Client: This site on a bacterial acetyltransferase mixes aromatic side chains with polar and positively charged ones. How can a minibinder cover the greasy parts while satisfying the polar groups beside them?

The target sequence is: MTNFIHPSVNLSMVDVGLGIYIQESVIVQASAKLCNNCSIHIGALVAHESVIGESTFIAHAASISGCCEVGSCCFIGTNSTILPRIKIGNYVTIGAGCVVINDIPDYAVVVGNPGKIIRYNKF

The starting binder is: LEELFDEVKEKIPELDERNRRKFMIMYKMARNMHEEGVGSEEFLRAMLEEMLEVIDHELEEQRQ

This is the structural model for those sequences.
């Protein structure tokens, strides 16, 4: 078992994978799913029914609204906001303070409020 | 800023396979943004420092 979850965080109603890293004051609401290897930093919110894909990194105070789908290997920037029912693909970068109002395709780099795709990640 | 990129890159090979893949992807994301002039130096610094928080924790756990 390789989870590191700050004691302040209640995951009793959450589907939690392995290798999870969660700092203090994070809130994950009922029926959310955290896939393996996710990192969720201080003060972030993952609202009800949202799914966080494998190896996704949610930075400080990021707010993911309800019923979202976030893909694998994403970086969700500090203090960003994802509106309800948004689908974010895999390998996406969301800039700090970004407000995402539309679905985001794989590999996109999104900045601003409202969020705009400014380029795509290349591997 | 390059010192943080270097520190992350040096530590990634010491991680287990799952974490190596995760953080190499994150490192490439940060490097890609930097090369394109996207994101402030402050954003990239914060991103790399947050990565190091997890990386350092995982390496310490591996030693125990």
């Amino acid at each position: 078992m390789t989870n590191f979850i700050h004691p302040s965080v209640n995951l009793s109603m959450v589907d939690v994978g392995l290798g999870i890293y969660i700092q203090e004051s994070v809130i994950v609401q009922a029926s959310a799913k955290l896939c393996n290897n996710c990192s969720i930093h201080i003060g972030a919110l993952v609202a009800h029914e949202s799914v966080i894909g494998e190896s996704t990194f949610i930075a400080h105070a990021a707010s993911i609204s309800g019923c979202c789908e976030v893909g694998s290997c994403c970086f969700i920037g500090t203090n960003s906001t994802i509106l309800p029912r948004i689908k974010i693909g895999n390998y996406v970068t969301i800039g700090a303070g970004c407000v995402v109002i539309n679905d985001i395709p794989d590999y996109a780099v999104v900045v601003g409020n409202p969020g705009k795709i400014i380029r795509y990640n290349k591997f | 800023l390059e010192e943080l990129f270097d520190e992350v890159k040096e530590k990634i090979p010491e991680l287990d396979e799952r974490n190596r893949r995760k953080f190499m992807i994150m490192y490439k994301m940060a490097r890609n943004m930097h090369e394109e002039g996207v994101g402030s130096e402050e954003f990239l610094r914060a991103m790399l420092e947050e990565m190091l928080e997890v990386i350092d924790h995982e390496l310490e756990e591996q030693r125990q």

Consultant: We can examine that through mutations in the binder, comparing each variant with the parent sequence, the best design so far. All structures and outcomes here are model predictions, untested by experiment.

Client: What about alanine in place of Phe23, with tyrosine in place of Glu36?

Consultant: Phe23 grazes the target's Phe57, and Glu36 forms a salt bridge with its Arg119. Predicted binding is greatly reduced, with no reliable pose. Losing the charge pair may matter, but either mutation could be responsible.

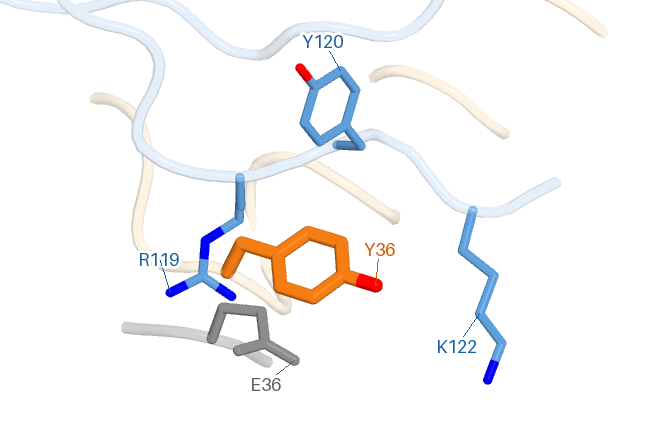
Tyrosine in place of Glu36 near target Arg119 and Lys122, with the old side chain gray, the new one orange and target residues blue. Each close-up shows one of several predicted models, with close polar atoms joined by dashes; the description keeps to bonds found in a majority of the models.

Client: And isoleucine in place of Met47?

Consultant: Met47, in helix 3, rests against the target's Phe75. Predicted binding is weaker, and the placement becomes uncertain. A stiff, branched side chain may fit that ring less well than flexible methionine.

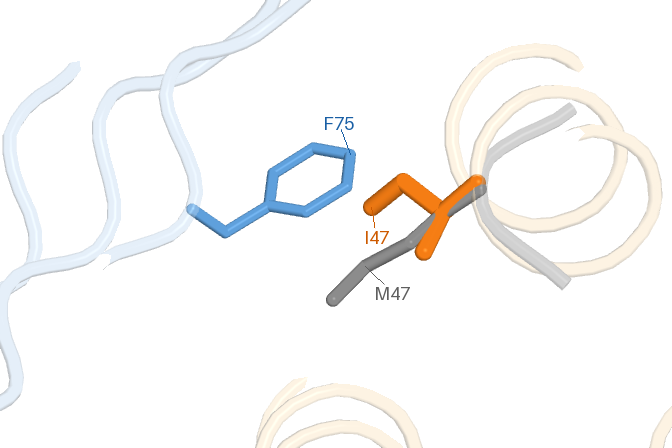
Isoleucine in place of Met47, beside target Phe75.

Client: Glycine in place of Ile25, plus tyrosine in place of Glu50?

Consultant: Ile25 lies against target Cys73, Tyr91 and Phe123. Glu50 meets target His41, Phe57, Ala59 and His60 and hydrogen-bonds to Thr78. This variant is far less likely to bind, by the model, which finds no convincing pose. Glycine probably sacrifices packing and helix stability, while tyrosine may crowd a polar site.

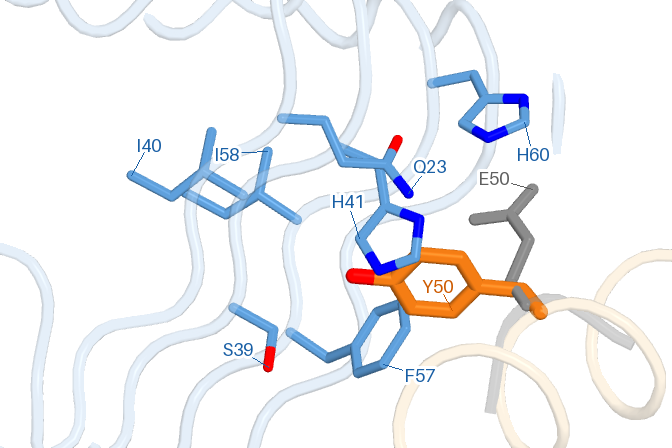
Tyrosine in place of Glu50, laid onto the parent's pose near target His41, Phe57 and His60.

Client: How about isoleucine in place of Met33 and methionine in place of Phe43?

Consultant: Met33 brushes the target's Thr93 and Val109, while Phe43 covers its Phe75, Gly95 and Ala96. Predicted binding is essentially unchanged, so the parent stays. Ile33 settles against Thr93 and Val109, but Met43 keeps only Gly95, so gain and loss may cancel.

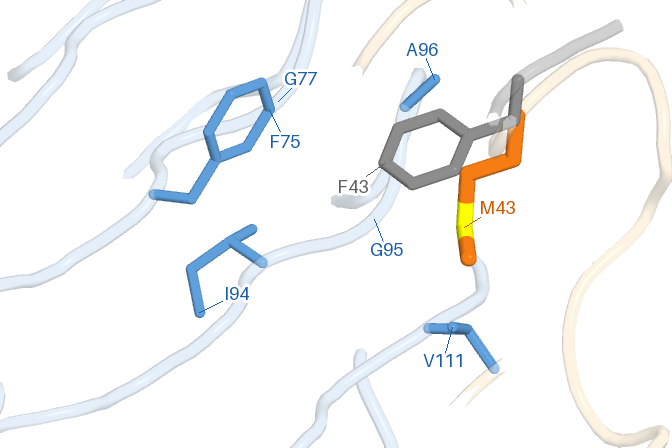
Methionine in place of Phe43, near target Phe75, Gly95 and Ala96.

Client: Suppose we put tryptophan in place of Ile25, again with tyrosine in place of Glu50?

Consultant: Ile25 sits on the target's Tyr91 patch, and Glu50 by its histidines. The predicted effect is strongly negative, without a dependable pose. Tryptophan may be too bulky, though the tyrosine shared with the glycine variant could explain both results.

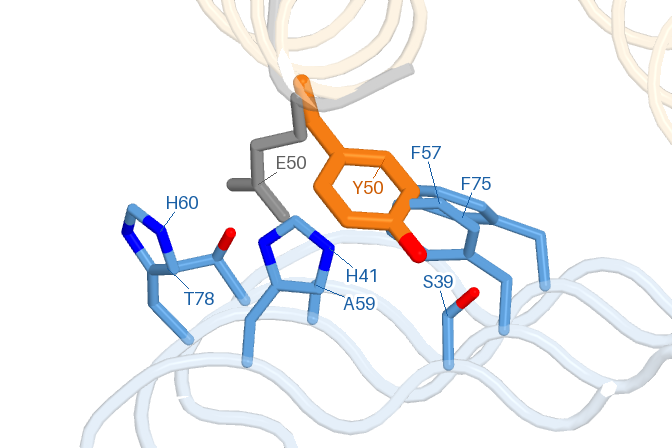
Tyrosine in place of Glu50, overlaid on the parent's pose near target His41, His60 and Thr78.

Client: What of glutamate in place of Lys22, with aspartate in place of Glu53?

Consultant: Lys22 hydrogen-bonds to the target's Ser39 and Asn37 backbone, and Glu53 to its Gln23. Predicted binding is much weaker, and no clear pose emerges. Glutamate cannot donate hydrogen bonds as lysine does, and aspartate may fall short of Gln23.

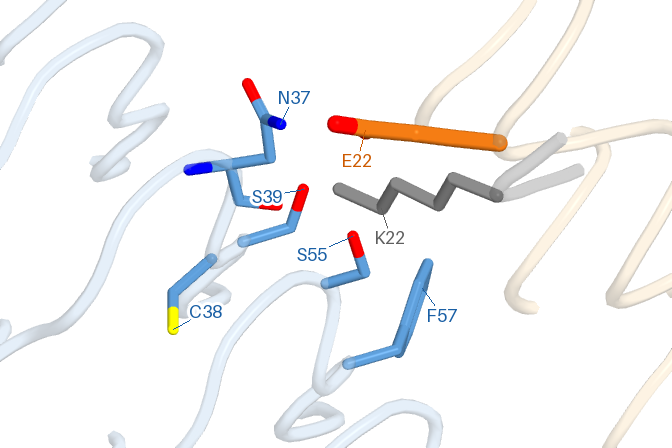
Glutamate in place of Lys22, near target Asn37, Ser39 and Ser55.

Client: Aspartate in place of Glu50, alone?

Consultant: Glu50 lies by the target's histidines and bonds to its Thr78. Predicted binding is about the same, and the parent is retained. Asp50 gives up Thr78 and Ala59 but hydrogen-bonds to His60, suggesting that either acid suits this spot.

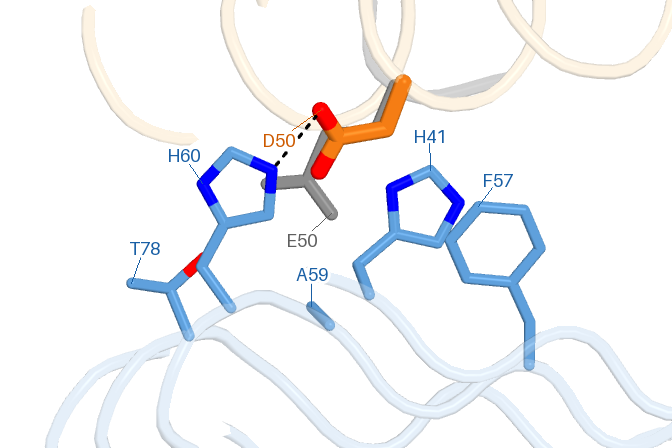
Aspartate in place of Glu50, among target His41, His60 and Thr78.

Client: And glutamate in place of Ala46?

Consultant: Ala46, in helix 3, has no lasting contact with the target. Predicted binding is improved, and this variant becomes the parent sequence. Glu46 hydrogen-bonds to target His60 and Thr78, apparently reaching polar partners that alanine cannot.

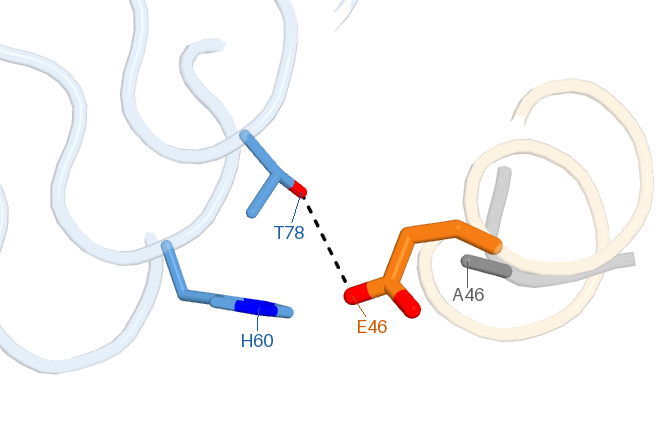
Glutamate in place of Ala46, beside target His60 and Thr78.

Client: What about tyrosine in place of Met29, with asparagine in place of Glu53?

Consultant: In this parent, Met29 touches target Asn121 and Phe123, and Glu53 bonds to target Gln23 and His41. Predicted binding is sharply reduced, leaving no trustworthy pose. The ring may fit poorly, and the shorter, neutral asparagine may miss its partners.

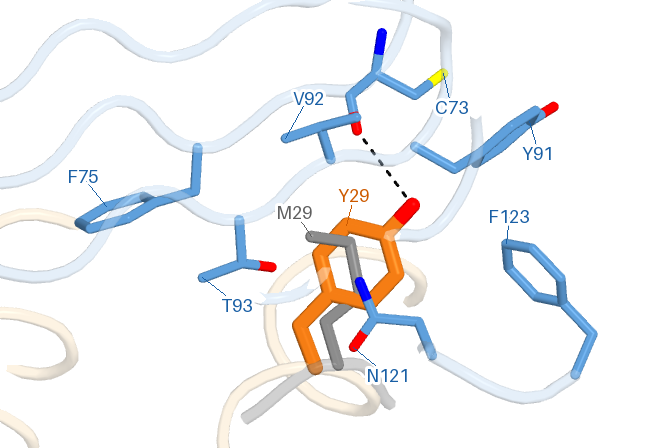
Tyrosine in place of Met29, near target Tyr91, Asn121 and Phe123.

Client: Valine in place of Phe23 and lysine in place of Met26?

Consultant: Phe23 leans on the target's Phe57, and Met26 on its Cys73. Predicted binding is weaker, and the binder shifts. Val23 loses contact, while Lys26 takes over target Asn37 and Ser39 from the binder's Lys22. The new charge may be leaving a greasy patch for polar partners.

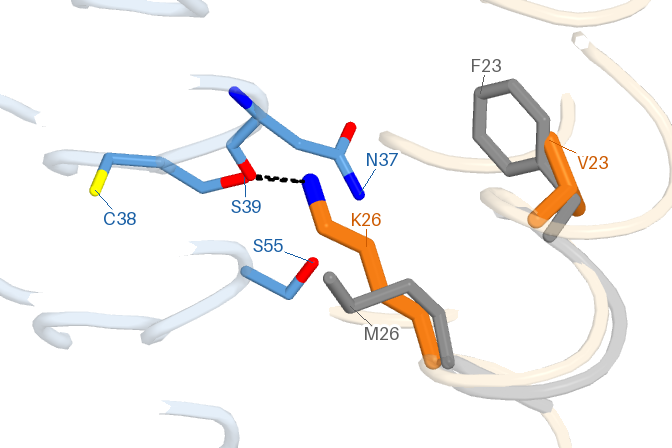
Lysine in place of Met26 and valine in place of Phe23, with the old binder laid onto the new pose near target Asn37 and Ser39.

Client: What does tyrosine in place of Met29 do by itself?

Consultant: Met29 rests on target Asn121 and Phe123. The predicted effect is negative. Tyr29 adds contacts with target Cys73, Phe75 and Tyr91, but others disappear, including the bond from binder Glu53 to target His41. The ring may disturb the wider fit. The milder decline suggests that asparagine at 53 adds its own cost in the paired variant.

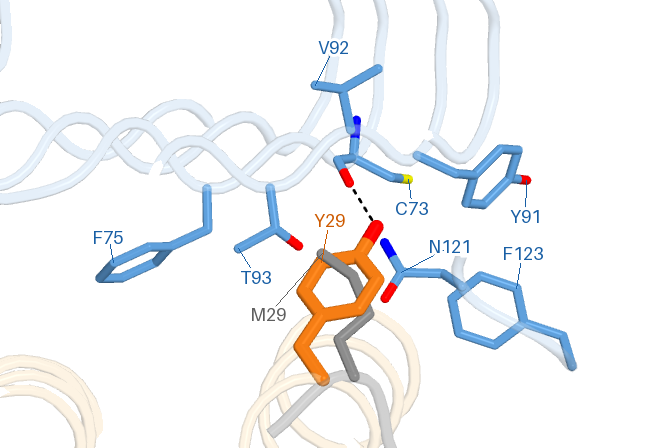
Tyrosine in place of Met29, among target Cys73, Phe75, Tyr91 and Phe123.

Client: And histidine in place of Met29, with glycine in place of Glu53?

Consultant: Met29 contacts the target's Asn121 and Phe123, and Glu53 its Gln23 and His41. The variant is less likely to bind, by the model, and its pose is unresolved. Another ring may be awkward at 29, and glycine has no side chain for hydrogen bonding.

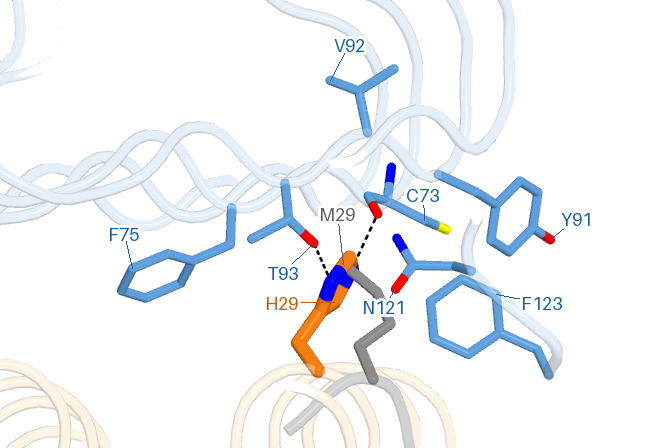
Histidine in place of Met29, near target Asn121 and Phe123.

Client: Isoleucine in place of Lys22, plus alanine in place of Ile25?

Consultant: Lys22 bonds to target Asn37 and Ser39, while Ile25 covers target Cys73, Tyr91 and Phe123. Predicted binding is far weaker, with no settled pose. Both hydrogen bonding and hydrophobic packing probably suffer, in unknown shares.

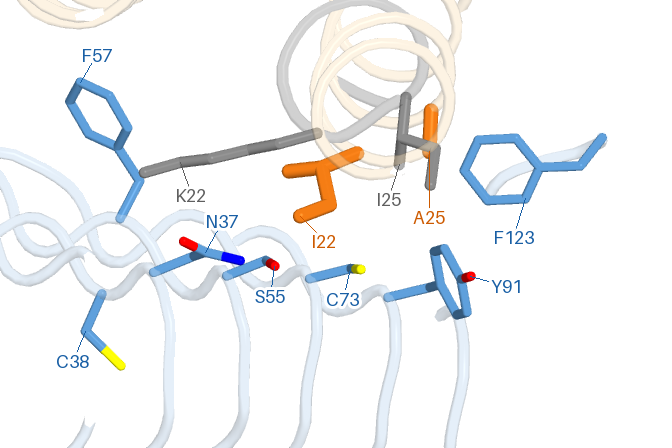
Isoleucine in place of Lys22 and alanine in place of Ile25, near target Asn37, Cys73 and Tyr91.

Client: How about glutamate in place of Asn32 and aspartate in place of Glu36?

Consultant: Asn32 only skims the target's Arg119 and Lys122, while Glu36 forms salt bridges with both. Predicted binding is stronger, making this the new parent sequence. Asp36 keeps those bridges, and Glu32 pairs with Arg119 and hydrogen-bonds to the Lys122 backbone. Extra negative charge plausibly suits this basic stretch, though neither mutation is isolated.

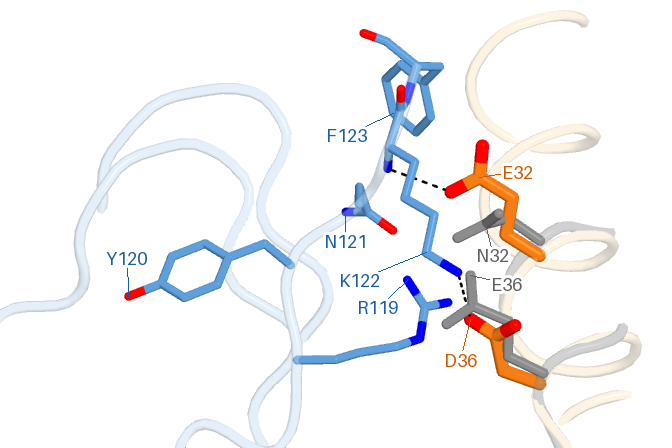
Glutamate in place of Asn32 and aspartate in place of Glu36, beside target Arg119 and Lys122.

Client: Histidine in place of Arg21, with valine in place of Ile25?

Consultant: Arg21 makes no steady contact, and Ile25 meets target Cys73, Tyr91 and Phe123. Predicted binding is effectively unchanged, so neither mutation is kept. His21 hydrogen-bonds to Tyr91, perhaps offsetting Val25's loss of Cys73 and some losses elsewhere.

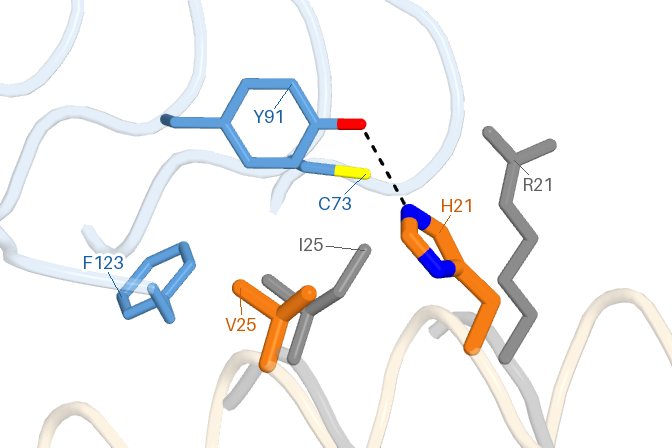
Valine in place of Ile25 and histidine in place of Arg21, near target Cys73, Tyr91 and Phe123.

Client: What about asparagine in place of Glu46 and tyrosine in place of Val54?

Consultant: Glu46 bonds to the target's His60 and Thr78, and Val54 nestles against its Tyr21 and Phe57. The predicted effect is heavily negative, with no credible pose. Asparagine may lack the reach, and tyrosine may overfill the space.

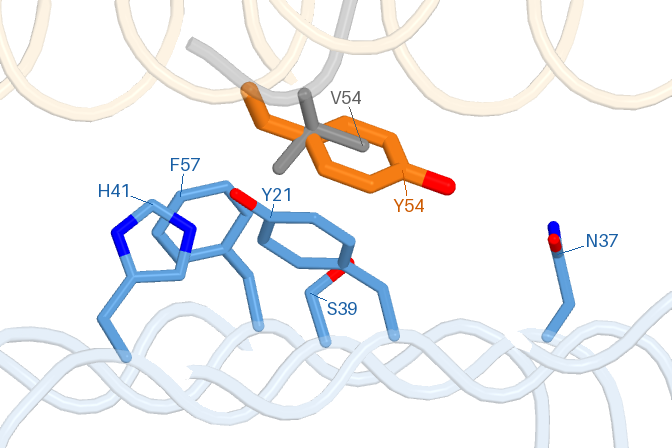
Tyrosine in place of Val54, near target Tyr21, His41 and Phe57.

Client: And phenylalanine in place of Met26, with arginine in place of Glu61?

Consultant: Met26 now lies against target Phe57, Cys73, Cys74 and Phe75, while Glu61 has no stable contact. Predicted binding is greatly improved, and both mutations are kept. Phe26 touches the same residues, Arg61 still makes no steady contact, and binder Glu50 gains a hydrogen bond to target His41. An aromatic ring may fill the patch better, but the contacts do not explain so large a gain, and Arg61 could contribute.

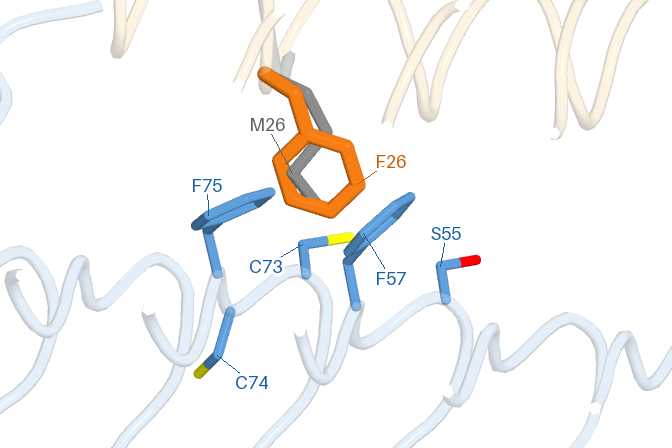
Phenylalanine in place of Met26, among target Phe57, Cys73, Cys74 and Phe75.

Client: Which design comes out best overall?

Consultant: That last variant, carrying Phe26, Glu32, Asp36, Glu46 and Arg61. Its predicted binding is far stronger than the starting binder's, and its interface is modelled with confidence.

Its sequence is: LEELFDEVKEKIPELDERNRRKFMIFYKMAREMHEDGVGSEEFLREMLEEMLEVIDHELERQRQ

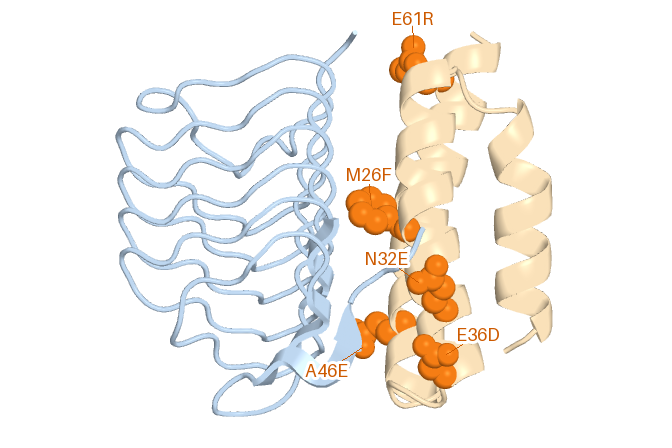
The final complex, with the target pale blue, the binder pale orange and side chains that differ from the start as orange spheres.

Client: So what does this target want from a binder?

Consultant: The predictions favor a hydrophobic center edged by well-placed charges. Binder Ile25, Phe26, Met29, Phe43, Met47 and Val54 cover the target's aromatic surface, including Phe57, Phe75, Tyr91 and Phe123. Acids at binder positions 32 and 36 face target Arg119, and those at 46, 50 and 53 serve its His41, His60, Thr78 and Gln23. Binder Lys22 supplies hydrogen bonds to target Asn37 and Ser39.

Single mutations argue against tyrosine at 29 and isoleucine at 47. Paired ones suggest, less certainly, avoiding lysine at 26, tyrosine at 36, 50 or 54, drastic size changes at 25, and replacing Lys22, Glu46 or Glu53. The model appears to favor side chains that reach their partners without disturbing the surrounding fit.